Researcher: How can an antibody grip a surface where glutamates and lysines sit beside small nonpolar patches and exposed strand backbone? That is the problem at this site on ribosomal protein bL21 from Campylobacter jejuni.

The target sequence: MYAIIKHSGKQYKVSVGDELKLDHFEAESKASIEVSEVLAINDKELKVGAPFVAGAKVVLEVINHGKDKKVVIYKKRRRKDSKLKRGFRRQFTRVVVKDIKA

The starting Fv, our initial reference: VH: QVQLVQSGAEVKKPGSSVKVSCKASGGSFRFLRISWVRQAPGQGLEWMGGIEILFGTPNYAQKFQGRVTITADESTSTAYMELSSLRSEDTAVYYCARLPGRIRIIGSDNGVWGQGTLVTVSS VL: AIRMTQSPSSVSASVGDRVTITCRASQGIDGALAWYQQKPGRAPKLLISTASHRESGVPSRFSGGGSGRGFTLTISSLQLEDFATYYCQQNYNGYYTFGQGTKVEIK

Modelled complex:
Amino acid sequence: MYAIIKHSGKQYKVSVGDELKLDHFEAESKASIEVSEVLAINDKELKVGAPFVAGAKVVLEVINHGKDKKVVIYKKRRRKDSKLKRGFRRQFTRVVVKDIKA
Amino acid sequence: QVQLVQSGAEVKKPGSSVKVSCKASGGSFRFLRISWVRQAPGQGLEWMGGIEILFGTPNYAQKFQGRVTITADESTSTAYMELSSLRSEDTAVYYCARLPGRIRIIGSDNGVWGQGTLVTVSS
Amino acid sequence: AIRMTQSPSSVSASVGDRVTITCRASQGIDGALAWYQQKPGRAPKLLISTASHRESGVPSRFSGGGSGRGFTLTISSLQLEDFATYYCQQNYNGYYTFGQGTKVEIK
């Protein structure tokens, strides 16, 4: 059994017990999070949403928060006097999948 | 349950600054995002900016960029908003608030607002 | 910034009426929308989060709907205590914006 969920414009294939690094959101450690943006659930048969599977939920539990290693963000469109390079650390929230409710 | 208590009303002269405090209790301050929202008399709600306590990262609405500074002190569980170069049109009630995010937290109270702080700017 | 436009600006209604308030986003925001009720002299009260989730203690006559760019708040049978100003608010990208408000007045 797995689900496809949407978070911050990204899609994740998840099963109960999976650990994920999601784009950061504000929550206490051990908080229970409900995701209603469920694109698909596969349990014996595949249900696909339009765009979301009605009534479907995925429950996550927050493990911790952090930042990834520093990366340099380089803008693709350049102007001679406005070029900018910056160090950036992606902020994340690590979660574990606790339940998938069809 | 988180509660937000703000500092008292202030009267200010044009060109000065004001700093409003917002003390949080009844929850884990470290994991909050505190937003600042103002409302001029007879007007709508205007988000000014916010701060994510865990990372200490403020963000500001473009209209207030350069005039507003939002900070937090974990040791006192208090967020602050400072607005500089005050003008008469800055007269408003200023709220701190925990606004709902994109993600629903089960069993958590969202939409917690401070009582508001009236700031009057008059010559 | 994501602009939020409410309509109507005001509505005159009687007790028992169905009232629908619309909120439109300048871009897609998925379901990242909240609705508030505000009475004069008071902080706003959260009614609906994530477009359709009714908050604890909010009467069942309030319902939210929509996704993407178009959202509604419906009061199925208006009560005396429902005369107030209503705001939508997007929280899609960490730069929150409010609609301009809709005043619901007694006729």

Modeller: Every effect here comes from a prediction model's assessment of the interface, so structures and outcomes are computed, not measured. Numbering runs sequentially along each chain and follows no antibody scheme.

Researcher: What does heavy-chain F31Q+R102L do?

Modeller: It ranks worse. In CDR-H1, phenylalanine lies against target A27, E28 and H65, while glutamine keeps only E28. In CDR-H3, arginine grazes target S8 and E37, while leucine settles against S8. Losing the ring may matter, but the two effects are entangled.

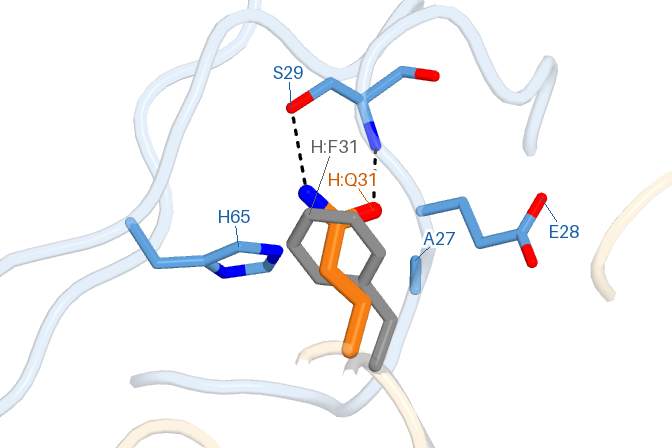
Heavy-chain F31Q near target A27, E28 and H65, with the old side chain gray, the new one orange and target residues blue. These views use one predicted model apiece and draw its polar contacts as dashes; only those that persist from model to model count as bonds in the text.

Researcher: And heavy-chain I106T?

Modeller: The modelled interaction gets much weaker. This CDR-H3 isoleucine forms a backbone hydrogen bond with target S32 and rests against S32 and E34 on a strand. Threonine is also branched, but smaller and more polar. The variant cannot be placed reliably, so lost nonpolar packing is only an inference.

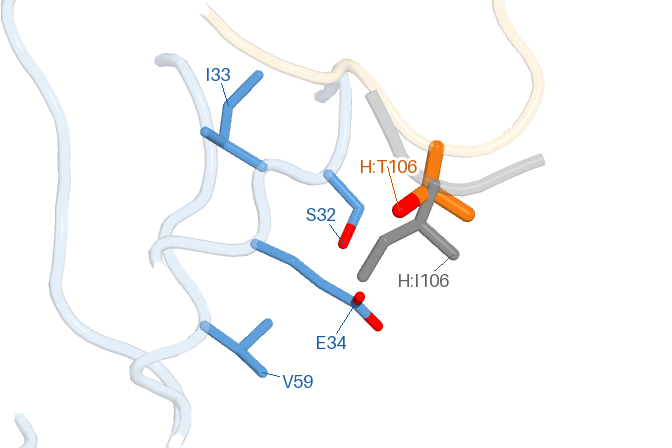
Heavy-chain I106T beside target S32, I33, E34 and V59.

Researcher: What about heavy-chain I106K?

Modeller: It is expected to hurt. Lysine retains those contacts and adds a salt bridge to target E34, while light-chain D30 gains contact with target E37. However, the new charge also sits near target K101, and repulsion may offset the gain.

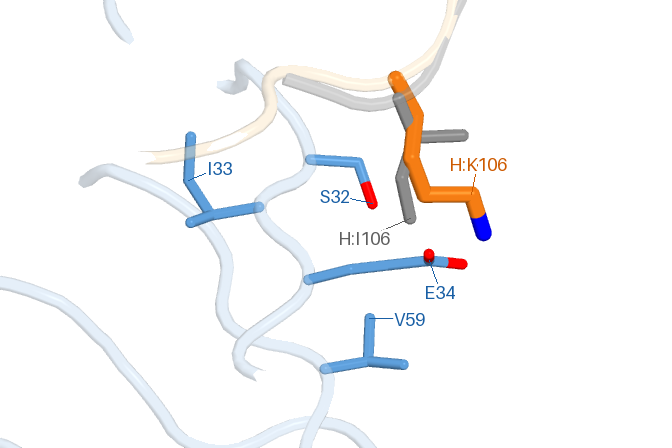
Heavy-chain I106K beside target S32, I33, E34 and V59.

Researcher: How does heavy-chain R33V+I106L fare?

Modeller: It ranks far worse, with no dependable geometry. Valine cannot reproduce the CDR-H1 arginine's salt bridge to target E26, and leucine changes the branching next to target S32 and E34. Either could be responsible.

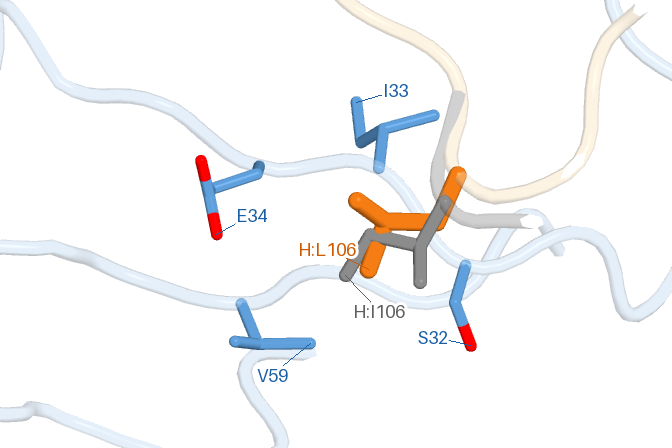
Heavy-chain I106L beside target S32, I33, E34 and V59.

Researcher: And heavy-chain R33N + light-chain D30W?

Modeller: That step is predicted to be strongly deleterious. It removes the charges behind two salt bridges, arginine to target E26 and the CDR-L1 aspartate to target K6. Where the replacements sit is uncertain.

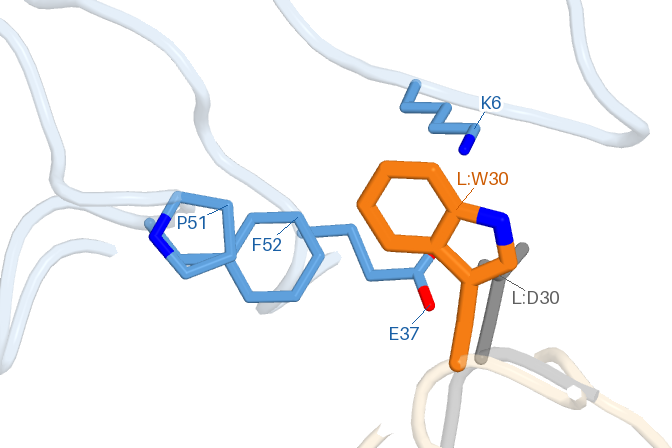
Light-chain D30W near target K6, E37, P51 and F52.

Researcher: What happens with light-chain D30Q alone?

Modeller: The modelled interaction gets weaker. Aspartate pairs with target K6 despite the like charge of target E37 nearby, whereas glutamine only brushes both. The attraction seems worth more than relief from the repulsion.

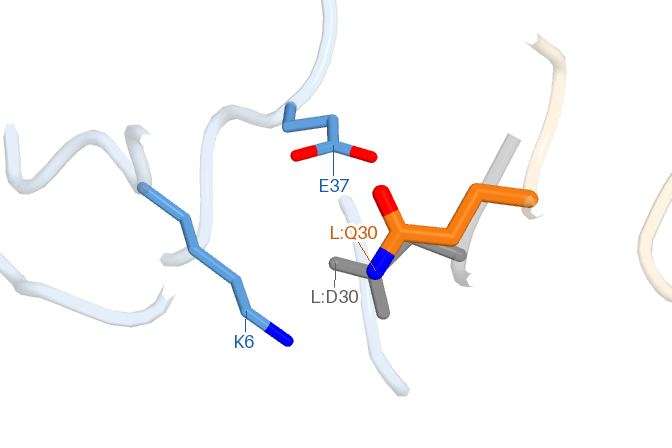
Light-chain D30Q near target K6 and E37.

Researcher: And heavy-chain R33Y?

Modeller: It ranks worse. Tyrosine still lies against target E26 but forms no salt bridge, suggesting that bulk does not substitute for arginine's charged group.

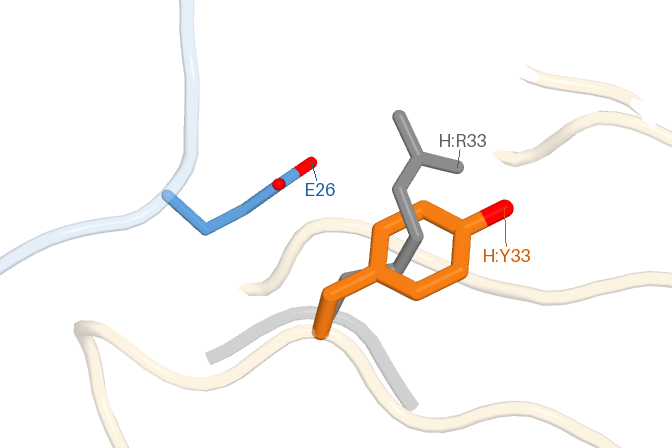
Heavy-chain R33Y beside target E26.

Researcher: What does heavy-chain I106V do?

Modeller: It is predicted to be deleterious. Valine preserves the backbone bond to target S32 and the packing with S32 and E34, and light-chain D30 gains contact with target E37. These contacts do not explain the drop, though valine, one carbon smaller, may fill the space less well.

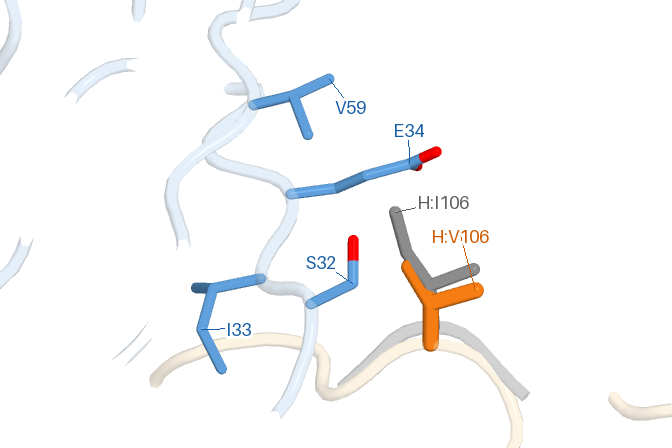
Heavy-chain I106V beside target S32, I33, E34 and V59.

Researcher: How about heavy-chain R33E+F55Y?

Modeller: It is expected to hurt greatly, and no reliable arrangement emerges. Glutamate reverses the charge facing target E26. Tyrosine adds a hydroxyl to a CDR-H2 ring nestled among target H24, G66, K67 and Q91. Repulsion is plausible, but the hydroxyl's share is unknown.

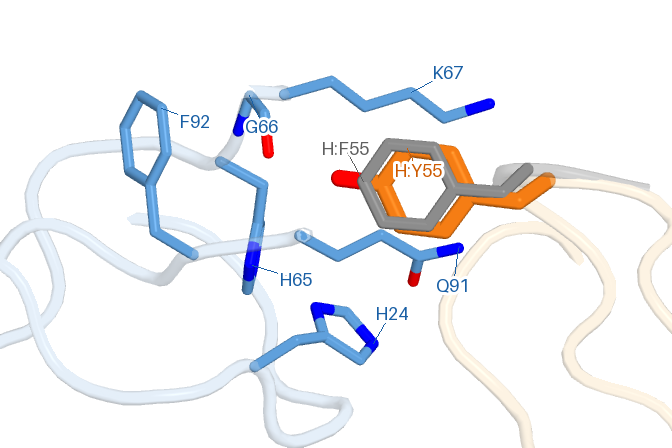
Heavy-chain F55Y among target H24, G66, K67 and Q91.

Researcher: And heavy-chain F31L+L32M?

Modeller: This ranks far worse. Leucine replaces the ring that covers target A27, E28 and H65, while methionine replaces a neighbour with no consistent target contact. Packing or loop shape could suffer, but the structure is too uncertain to tell.

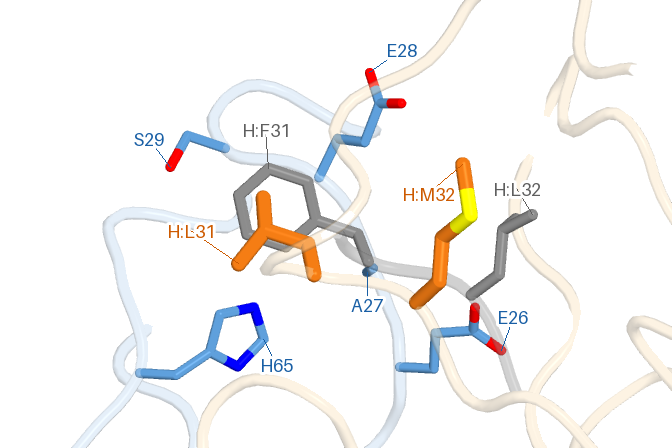
Heavy-chain F31L+L32M near target E26, A27, E28 and H65.

Researcher: What about heavy-chain F31T+R104L?

Modeller: The modelled interaction gets far weaker, leaving the binder's placement unresolved. The same ring goes, along with a CDR-H3 arginine that holds target E34 through both a salt bridge and a backbone hydrogen bond. Leucine could keep only the latter. Neither mutation can be blamed alone.

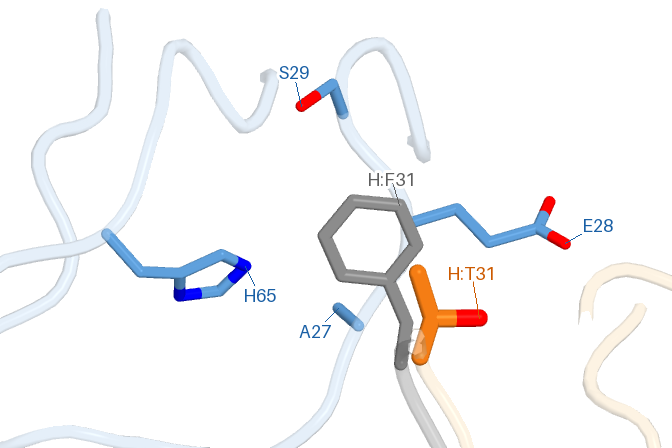
Heavy-chain F31T, overlaid on the earlier design's pose, near target A27, E28 and H65.

Researcher: And heavy-chain L54Q?

Modeller: It is expected to hurt. Both side chains meet target H65 from CDR-H2, but heavy-chain S28 loses its packing against target E28. Leucine's nonpolar shape may suit the histidine ring better.

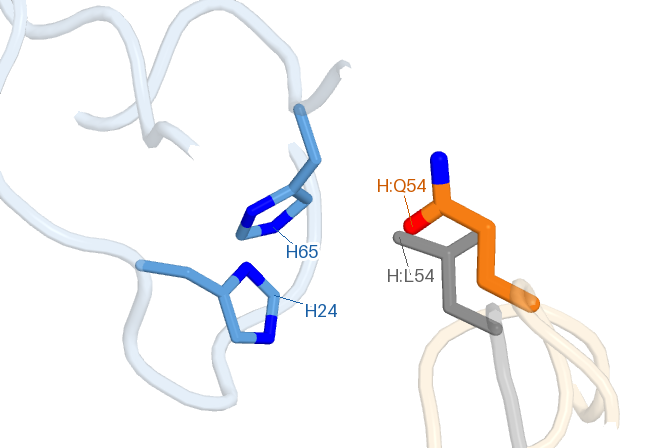
Heavy-chain L54Q beside target H24 and H65.

Researcher: How does heavy-chain L54I + light-chain D30T fare?

Modeller: It is predicted to be strongly deleterious. Isoleucine moves the branch point beside target H65, and threonine lacks the charge that pairs with target K6. Both may contribute, though there is no trustworthy structure to check.

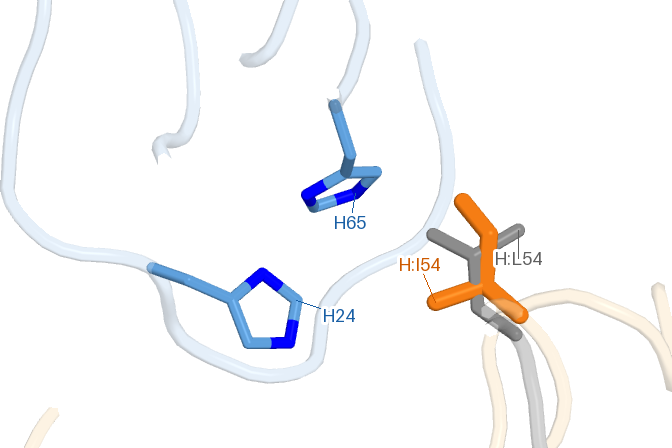
Heavy-chain L54I beside target H24 and H65.

Researcher: And heavy-chain F31Y+S108T?

Modeller: It ranks better, and both mutations enter the reference. Tyrosine keeps the ring's contacts with target A27, E28 and H65. Heavy-chain position 108 has no persistent target contact before or after, but heavy-chain R102 gains a salt bridge to target E37. CDR-H3 may shift subtly, though neither mutation can take sole credit.

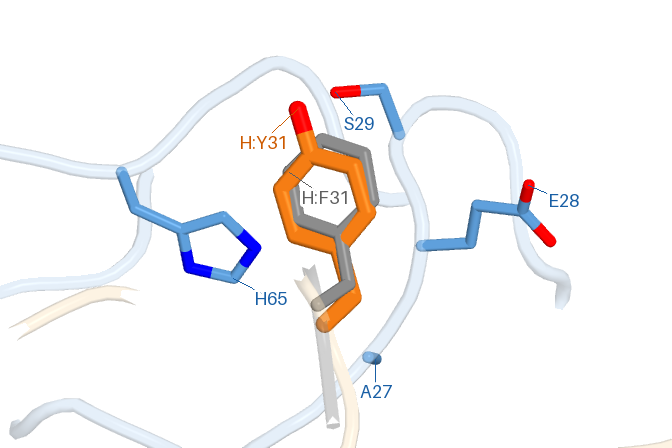
Heavy-chain F31Y near target A27, E28 and H65.

Researcher: What does heavy-chain I106S do to this reference?

Modeller: The modelled interaction gets much weaker. Here isoleucine touches target S32, I33, E34 and V59, while the serine variant has no well-defined placement. As with threonine, a small polar group probably covers this patch poorly.

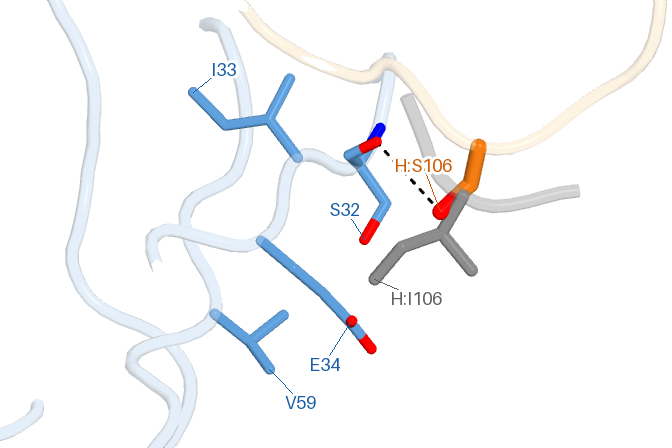
Heavy-chain I106S beside target S32, I33, E34 and V59.

Researcher: And heavy-chain R33K+R102P?

Modeller: That step ranks worse. Lysine rests against target E26, as arginine does in this reference, but proline gives up the salt bridge to target E37. Heavy-chain E52, I103 and I106 also lose packing with target H24, H7 and V59, respectively. That suggests a wider shift, which either mutation might cause.

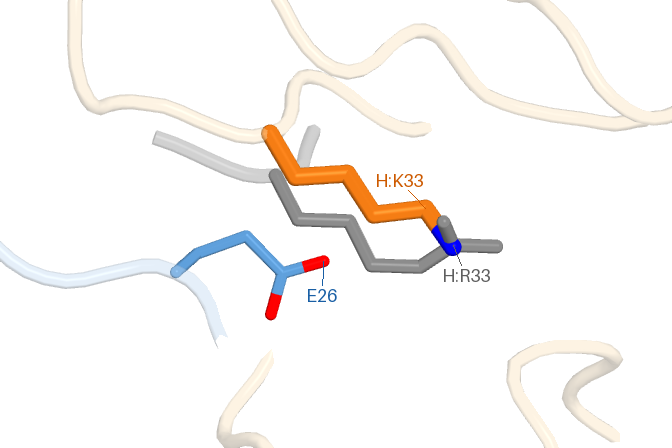
Heavy-chain R33K beside target E26.

Researcher: What about heavy-chain I105L?

Modeller: It is predicted to be deleterious. This CDR-H3 isoleucine sits against target A27 and I33, whereas leucine only skims those two, E26 and S32. Light-chain D30 gains contact with target E37. Since the two side chains are the same size, shape is the likely issue.

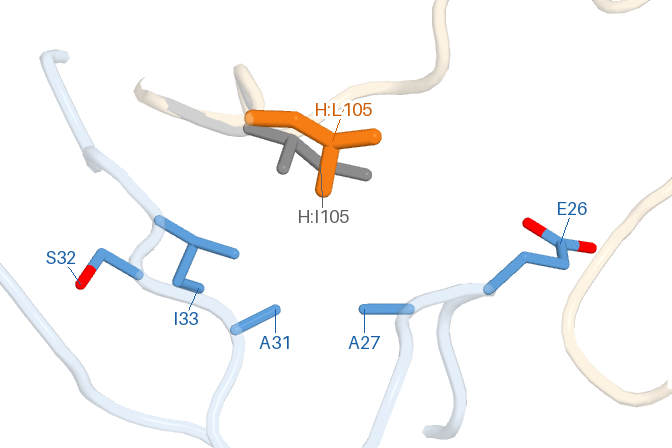
Heavy-chain I105L near target E26, A27, S32 and I33.

Researcher: And heavy-chain G101P?

Modeller: It is expected to help, and it joins the reference. Glycine makes no lasting target contact, and proline just grazes target E26. Heavy-chain R102 loses its salt bridge to target E37, and heavy-chain I103 its packing with target H7, so contacts do not explain the gain. Proline restricts the backbone and may hold CDR-H3 in a useful shape.

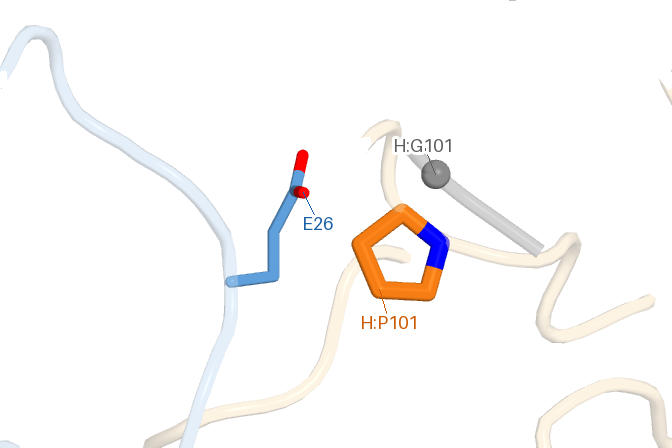
Heavy-chain G101P beside target E26.

Researcher: Which design is best overall?

Modeller: The one carrying heavy-chain F31Y+G101P+S108T. It ranks far better than the start, with moderate confidence in its predicted interface.

Its sequence: VH: QVQLVQSGAEVKKPGSSVKVSCKASGGSFRYLRISWVRQAPGQGLEWMGGIEILFGTPNYAQKFQGRVTITADESTSTAYMELSSLRSEDTAVYYCARLPPRIRIIGTDNGVWGQGTLVTVSS VL: AIRMTQSPSSVSASVGDRVTITCRASQGIDGALAWYQQKPGRAPKLLISTASHRESGVPSRFSGGGSGRGFTLTISSLQLEDFATYYCQQNYNGYYTFGQGTKVEIK

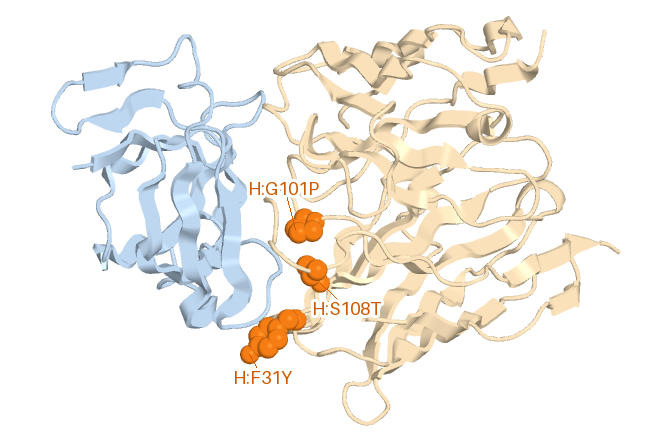
The whole final complex, with the target pale blue, the binder pale orange and side chains that differ from the start as orange spheres.

Researcher: So what does this target want from a binder?

Modeller: The predictions favor a CDR-H3 that pairs with the target strand, through backbone bonds from heavy-chain R104 and I106 to target E34 and S32. Isoleucine is preferred at heavy-chain 105 and 106, and proline over glycine at heavy-chain 101.

Around target H65, they favor an aromatic ring at heavy-chain 31 and leucine at heavy-chain 54. Heavy-chain F55 and I103 add packing, although no step isolates their roles. Complementary charges complete the site, with heavy-chain R33 and R104 facing target E26 and E34, and light-chain D30 facing target K6.

The predictions argue against removing those charges, putting polar groups at the nonpolar contacts, or treating isoleucine, leucine and valine as interchangeable. Even an added salt bridge can accompany a weaker modelled interaction, so each side chain has to be judged against all its neighbours.